Tuning a minibinder against a pyruvate:ferredoxin oxidoreductase core domain-containing protein

The starting design is an 84-residue minibinder that lays its third strand alongside a strand at the end of its target, a pyruvate:ferredoxin oxidoreductase core domain-containing protein. Every structure here is modelled, and every verdict on binding comes from computation, not measurement.

Target sequence: MKKIKEVGKEFGKIFGRKYNIIEKYRTDDADFVFVTTGAMSTTVKEAVNYLREKNKKVGLLRLRNYRPFPEKDIQKALENSKKIAVIDNNIAPGFGGIIYPEVRSALYDDKALISDFIVGLGGTRTGLKTFLEIYQKMSKDKKSKKYWLL

Starting binder sequence: SKYEEFKKLVREEAKENNMKRAEVEFYQDKDGNYVLIVEIEDEDNNVFFFKKPFPKEDEDELFEKATEIFEKEFAEFLEAKRNQ

Here is the predicted structure of the unmutated complex.
């Protein structure tokens, strides 16, 4: 009974888990992908829609359940992206980002520009304009950088 | 001008902290409100990005407020970097 229930959960998680581990929004033809965790995805989707209306090939990859860290799923989802903006929030002082090191490690052999954007510091609100600014910064950058958005 | 004094303060803070780049931008948006942008980058490509709107009603106080906020937030950036 317990073993069968565990296998049933894992089986359901495997087939539904690709959806529950990561969520892809317009990534298949995207040059530029936001990578997020948590509740910001609605606002980021608004930014993606806005940029897509401007004919920018932008997508979103949301990590919904990232323990263990989904390296292969990330690699496959981002294999054709040229620029990857990792959005980290609620960062304790002294950390570069919550998921950026693991995303960077998973994509260590990737030639894309992969930058970290630390948002929400000092109680600052994070909204649509924030993600448009991130897109603009990454569009001009020639090197991976870590931004502290204050 | 107060803007030039602010730019000088930002550049001096950046120099004192061995930053490789410091840029300051100041403009009015379409509604007449002010926008102040400071971008400071170190040798390891850590970027302090400061963007603050100010209502047009605050023109006389703008740079005093901006200086106070900048000094607080830049110190927070430096501390967060140190604890990396």
């Amino acid at each position: 009974m317990k073993k069968i229930k565990e296998v049933g959960k894992e089986f359901g998680k495997i087939f539904g888990r690709k959806y529950n581990i990561i969520e892809k929004y317009r990534t298949d033809d995207a040059d530029f992908v936001f990578v997020t965790t948590g509740a910001m995805s609605t606002t980021v989707k608004e930014a993606v829609n806005y940029l897509r209306e401007k004919n920018k090939k932008v997508g979103l990859l949301r990590l919904r359940n990232y323990r263990p860290f989904p390296e292969k799923d990330i690699q496959k989802a981002l294999e054709n992206s040229k620029k990857i903006a990792v959005i980290d929030n609620n960062i304790a002082p002294g950390f570069g980002g919550i998921i950026y090191p693991e995303v960077r490690s998973a994509l260590y052999d990737d030639k894309a520009l992969i930058s970290d954007f630390i948002v929400g510091l000092g109680g600052t609100r994070t909204g649509l304009k924030t993600f448009l600014e991130i897109y603009q910064k990454m569009s001009k950058d020639k090197k991976s950088k870590k931004y502290w958005l204050l | 001008s107060k803007y030039e004094e602010f730019k000088k303060l930002v550049r001096e803070e950046a120099k004192e902290n061995n930053m490789k780049r410091a840029e300051v931008e100041f403009y009015q948006d379409k509604d007449g409100n002010y926008v102040l942008i400071v971008e400071i980058e170190d040798e390891d490509n850590n970027v302090f990005f400061f963007k603050k709107p100010f209502p047009k009603e605050d023109e006389d106080e703008l740079f005093e407020k901006a200086t106070e906020i900048f000094e607080k937030e830049f110190a927070e950036f430096l501390e967060a970097k140190r604890n990396q």

Binder residues Asn45, Val47 and Phe49 form backbone hydrogen bonds with target Lys146, Trp148 and Leu150. From the binder's second helix, Phe77 and Ala80 rest against target Trp148, while Glu73 meets Leu150. Salt bridges join binder Glu39, Glu41 and Lys51 to target Lys137, Lys145 and Glu133, respectively. Each round makes substitutions in the working design, the best binder so far.

What happens with K51Y in the third strand and F77W in the second helix? Predicted affinity is much lower, and the variant cannot be placed reliably on the target. Tyrosine lacks the charge that paired Lys51 with target Glu133, and tryptophan needs more room than Phe77 beside target Trp148. Either could contribute, and neither is kept.

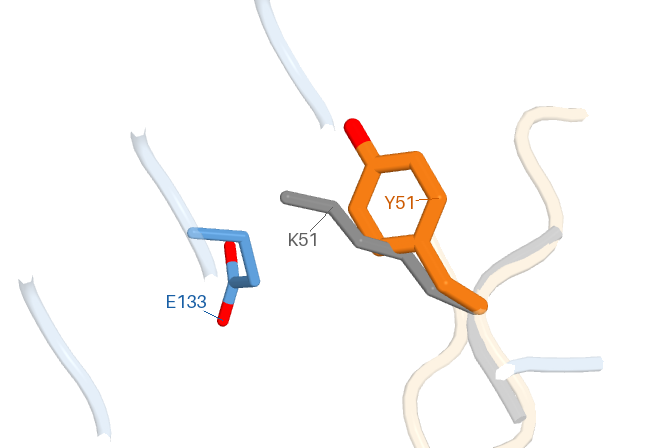
K51Y is overlaid on the earlier pose near target Glu133, with the old side chain gray, the new one orange and target residues blue. Each close-up shows one of several predicted models, with close polar atoms joined by dashes; the description keeps to bonds found in a majority of the models.

How does the third strand respond to V47L with F49V? The pair comes out far behind in the prediction, with no dependable binding arrangement. Val47 lay against target Lys145 and Tyr147, while the Phe49 ring spanned target Glu133, Lys137 and Leu149. Both replacements are hydrophobic too, so shape may matter at these strand-pairing positions.

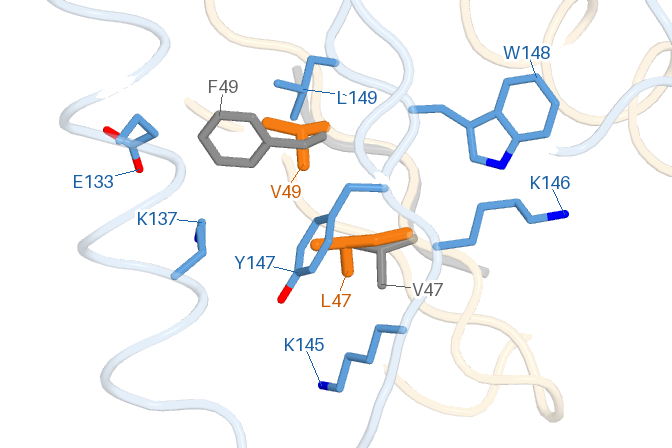
V47L and F49V are superimposed on the earlier pose beside target Glu133, Lys137 and Lys145 through Leu149.

What about V47I in the strand and F77L in the helix? This is a poorer predicted binder. Ile47 preserves valine's contacts, Leu77 reaches target Leu150 as well as Trp148, and binder Phe48 and Phe50 gain packing. However, target Lys145 loses its salt bridge with binder Glu41 and its packing with Glu41 and Asn45, which may outweigh the added hydrophobic contact.

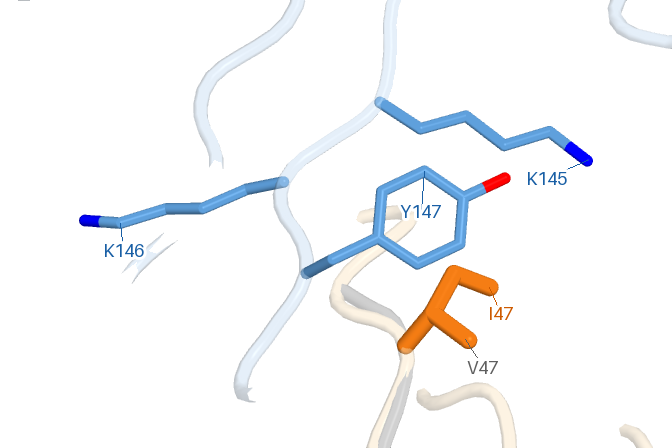
V47I is shown with target Lys145, Lys146 and Tyr147.

What follows from E41L in the second strand and A80G in the second helix? The combination is computed to be strongly unfavorable, leaving the binder's position uncertain. Leucine cannot reproduce the salt bridge from Glu41 to target Lys145. Glycine removes the methyl group that touched target Trp148 and tends to loosen helices, so both substitutions are plausible causes.

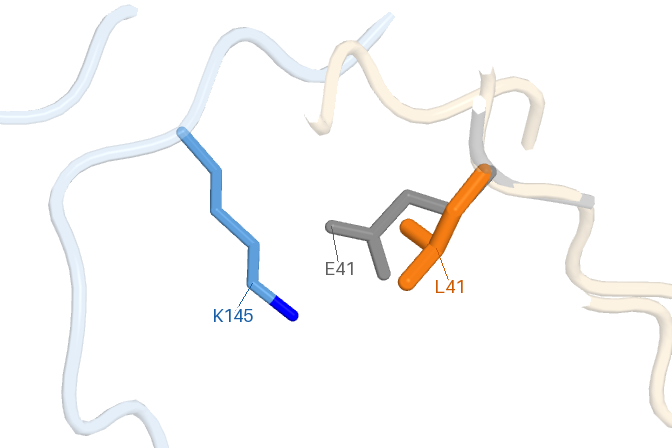
E41L is overlaid on the earlier pose next to target Lys145.

How does E41A fare alongside V47Y? Predicted affinity falls sharply, and no trustworthy complex emerges. Alanine also gives up the charge facing target Lys145, while tyrosine may be too large for valine's place against target Lys145 and Tyr147. The starting sequence remains the working design.

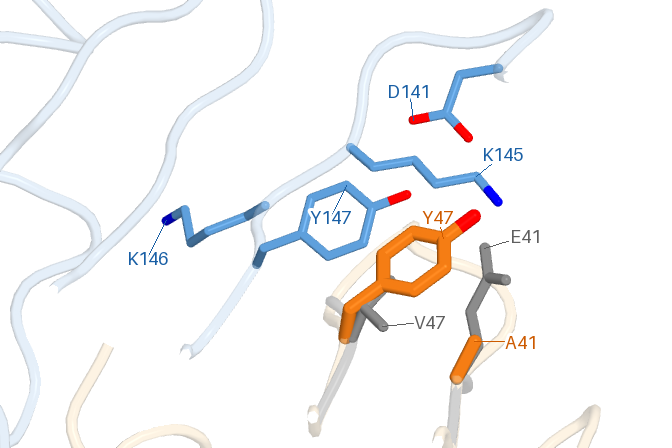
E41A and V47Y are placed on the earlier pose with target Asp141, Lys145, Lys146 and Tyr147.

What does E73F do on its own in the second helix? Predicted affinity is higher, and the substitution is carried forward. Glu73 touched target Leu150; Phe73 keeps that contact and extends to target Leu121 and Gly122. Binder Phe50 also settles against Leu150. A nonpolar ring probably suits these leucines better than a charged carboxylate does.

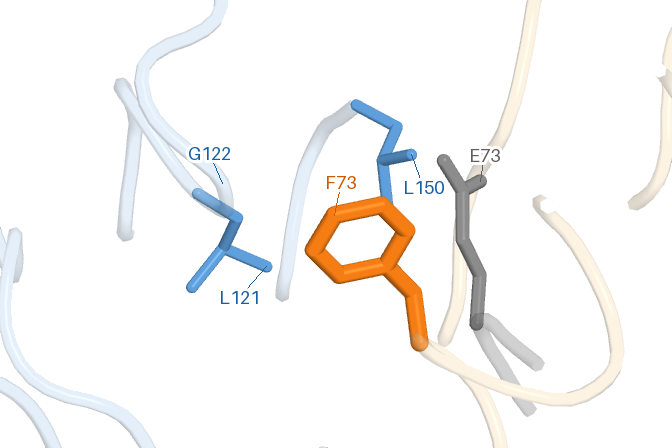
E73F appears beside target Leu121, Gly122 and Leu150.

With Phe73 in place, how do K51Y and F77W perform? They come out far behind the working design in the prediction. The salt bridge to target Glu133 disappears, and Tyr51 only grazes target Lys129 and Leu150. Trp77 lies on target Trp148 as phenylalanine did, but binder Ala80 loses contact with that ring. The missing charge pair is a likely cost, although this round does not isolate it.

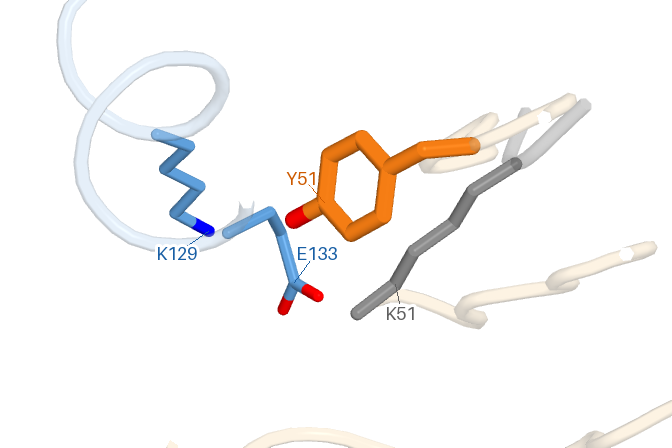
K51Y is drawn with target Lys129 and Glu133.

What is the effect of N45W in the third strand and F77Y in the helix? Predicted affinity is essentially unchanged, so neither is adopted. Trp45 retains the backbone hydrogen bond to target Lys146 and the contact with Lys145, and adds one with Lys143. Tyr77 stays against target Trp148. The larger side chains seem to be accommodated without a net benefit.

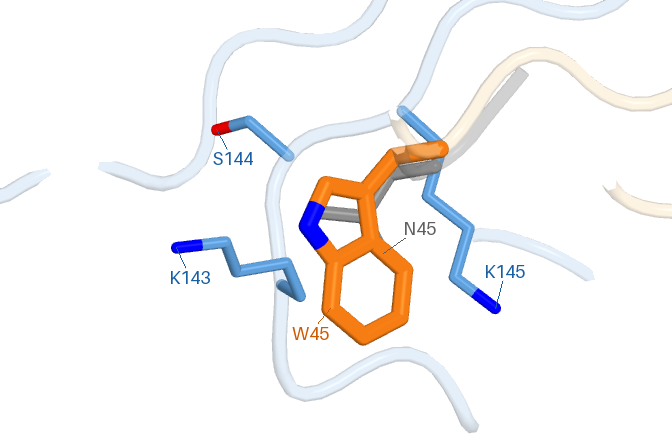
N45W is shown near target Lys143, Ser144 and Lys145.

Where do the third-strand substitutions N45E and K51L leave the design? They make it a poorer predicted binder. Glu45 repeats asparagine's contacts without forming a salt bridge to the nearby target lysines. Leu51 leans on target Lys129 and Glu133 but cannot pair with the latter's charge. Binder Asp29 gains a salt bridge to Lys129 and Phe73 reaches target Thr124, apparently without making up the difference.

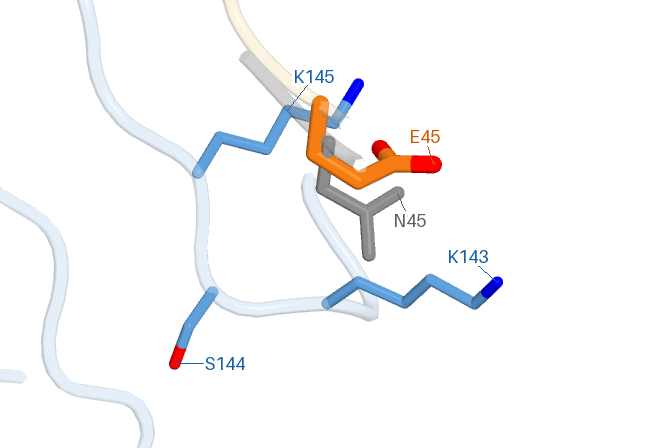
N45E appears with target Lys143, Ser144 and Lys145.

How about F49L and P53T, in the same strand? The variant is about level in the prediction, and the working design stands. Leu49 keeps the backbone hydrogen bonds to target Trp148 and Leu150 and the packing against Leu149, but lacks the ring's reach to target Glu133 and Lys137. Position 53 makes no consistent target contact either way. Leucine thus appears adequate at 49, at least alongside Thr53.

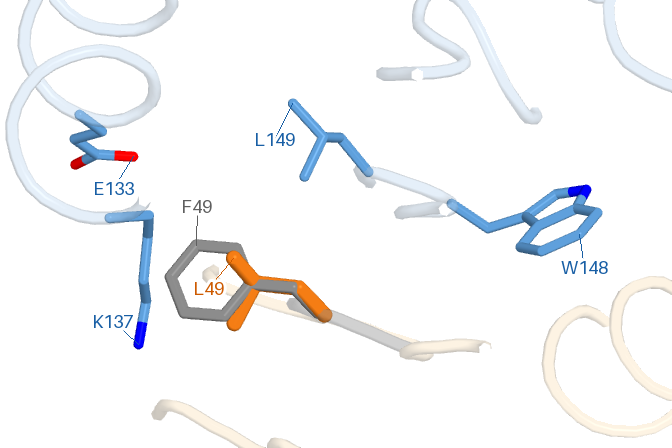
F49L is drawn among target Glu133, Lys137, Trp148 and Leu149.

What comes of pairing F48A in the strand with F77W in the helix? The pair comes out ahead in the prediction, and both join the working design. Phe48 rested on target Leu150, whereas Ala48 merely brushes target Trp148. Trp77 maintains the packing on Trp148, and binder Phe73 loses target Gly122. These contacts do not explain the gain. Shrinking residue 48 might make room for tryptophan, but neither substitution can be credited alone.

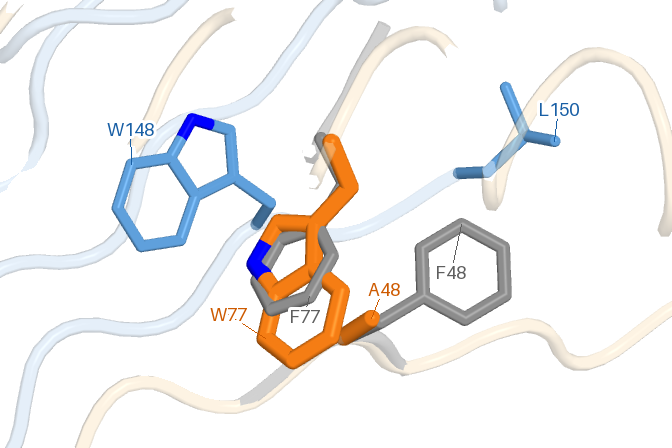
F48A and F77W are shown with target Trp148 and Leu150.

What happens with R21K in the first strand and K81R in the second helix? The exchange is computed to be favorable, and both are kept. Arg21 held a positive charge close to target Lys145, while Lys21 has no persistent target contact. Lys81 only skimmed target Trp148, but Arg81 packs against it, as arginine's flat end often does with aromatic rings. Binder Gln84 also gains packing on target Lys146. Reduced repulsion, added packing or both could be responsible.

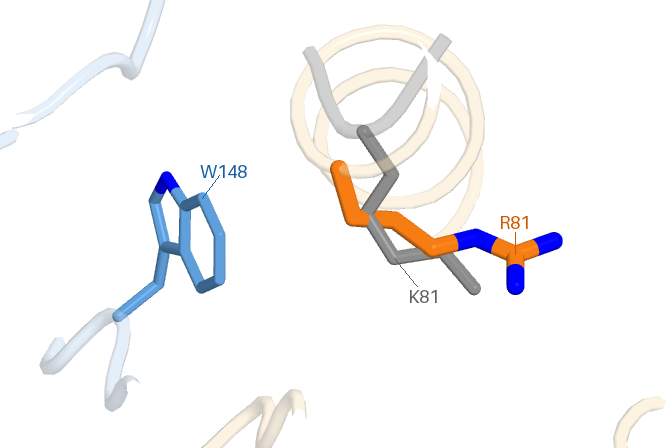
K81R appears next to target Trp148.

How does F49L behave when combined with F73K? Predicted affinity is lower. Leu49 again gives up target Glu133 and Lys137. Phe73, which by now rests on target Trp148 and Leu150, becomes a lysine that keeps Leu150 and hydrogen-bonds to target Thr124 and the Leu121 backbone. Binder Lys52 trades packing on Leu150 for a hydrogen bond to its backbone, and Trp77 gains contact with that leucine. Since F49L was tolerated earlier, losing the ring at 73 is the likelier cause.

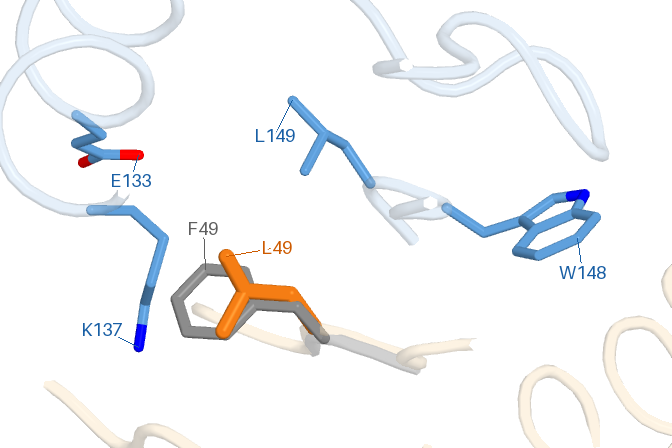
F49L is shown beside target Glu133, Lys137, Trp148 and Leu149.

What does F50W alone do in the third strand? It falls behind in the prediction. Phe50 has only glancing contact with target Leu150 in the working design, and Trp50 packs against it more fully. Meanwhile, binder Lys52 loses Leu150 and Phe73 loses target Trp148, suggesting that the bigger ring displaces useful neighbors.

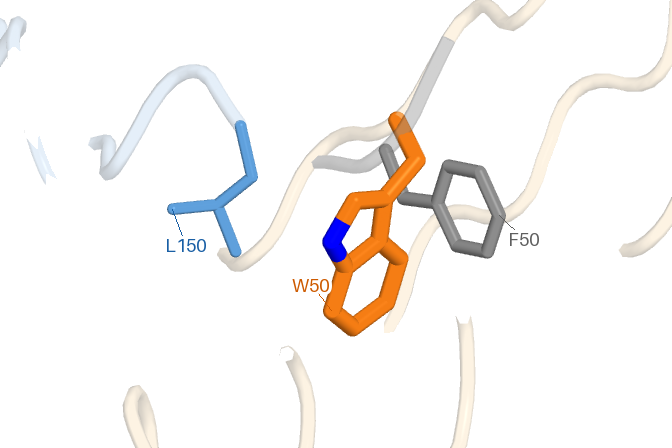
F50W is drawn with target Leu150.

How does the second helix take E76D with A80P? The result is a poorer predicted binder. Glu76 had no regular target partner, while Asp76 meets target Pro93. Residue 80 moves from target Trp148 to Gly94 and Phe95, and binder Phe73 also reaches Pro93. Binder Gln84 loses its hydrogen bond to target Lys146 and its packing on Lys146 and Trp148. Proline may distort the helix and draw its end away from the target strand.

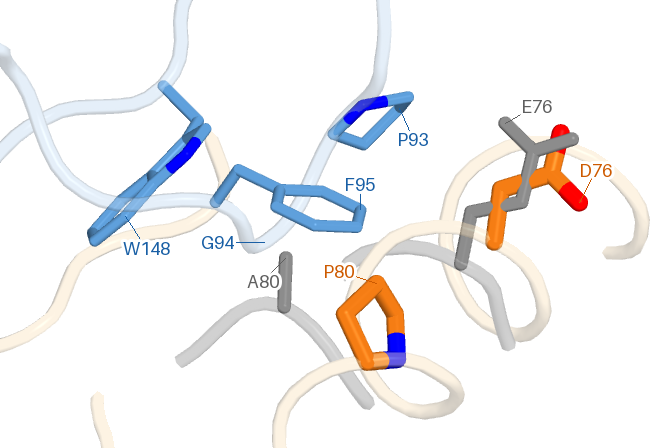
E76D and A80P appear with target Pro93, Gly94, Phe95 and Trp148.

What is the effect of N46Y in the third strand? Predicted affinity is far lower, with no reliable placement of the binder, so asparagine stays. Asn46 lies against target Trp148, between two binder residues that make backbone hydrogen bonds to the target. A bulky tyrosine could crowd this junction, though there are no dependable new contacts to confirm it.

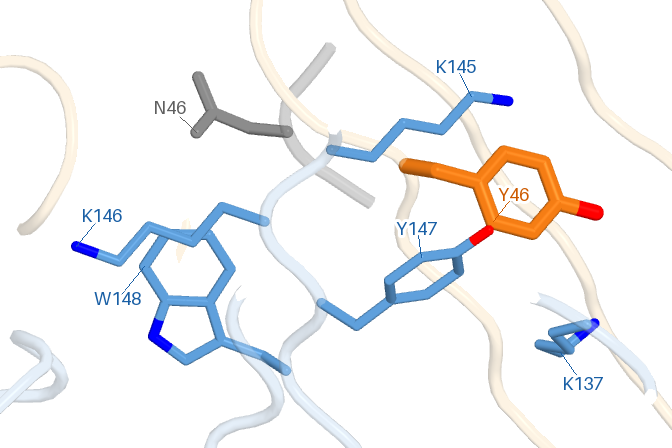
N46Y is overlaid on the earlier pose with target Lys137 and Lys145 through Trp148.

The best design overall carries R21K, F48A, E73F, F77W and K81R. It is a far better predicted binder than the start, and its interface is modelled with confidence.

Final binder sequence: SKYEEFKKLVREEAKENNMKKAEVEFYQDKDGNYVLIVEIEDEDNNVAFFKKPFPKEDEDELFEKATEIFEKFFAEWLEARRNQ

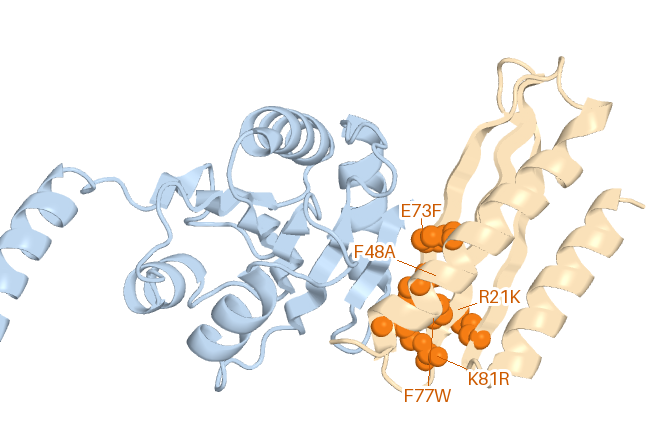
The whole final complex shows the target in pale blue and the binder in pale orange, with side chains that differ from the start as orange spheres.

Against this target, the predictions favor a binder strand paired through positions 45, 47 and 49, with compact valine at 47 and phenylalanine or possibly leucine at 49. They favor covering target Trp148 and Leu150 from the helix, most clearly with a nonpolar ring at 73. Trp77 together with a small Ala48, and Arg81 together with Lys21, are favored as pairs, while Asn46, Ala80 and Gln84 complete the surroundings of Trp148. Binder Glu39, Glu41 and Lys51 supply complementary charges.

The predictions argue against bulkier residues at 46 and 50. Every variant that removes the charge at 41 or 51, replaces Val47, or puts glycine or proline at 80 also falls behind, although each of those substitutions is tested only alongside another.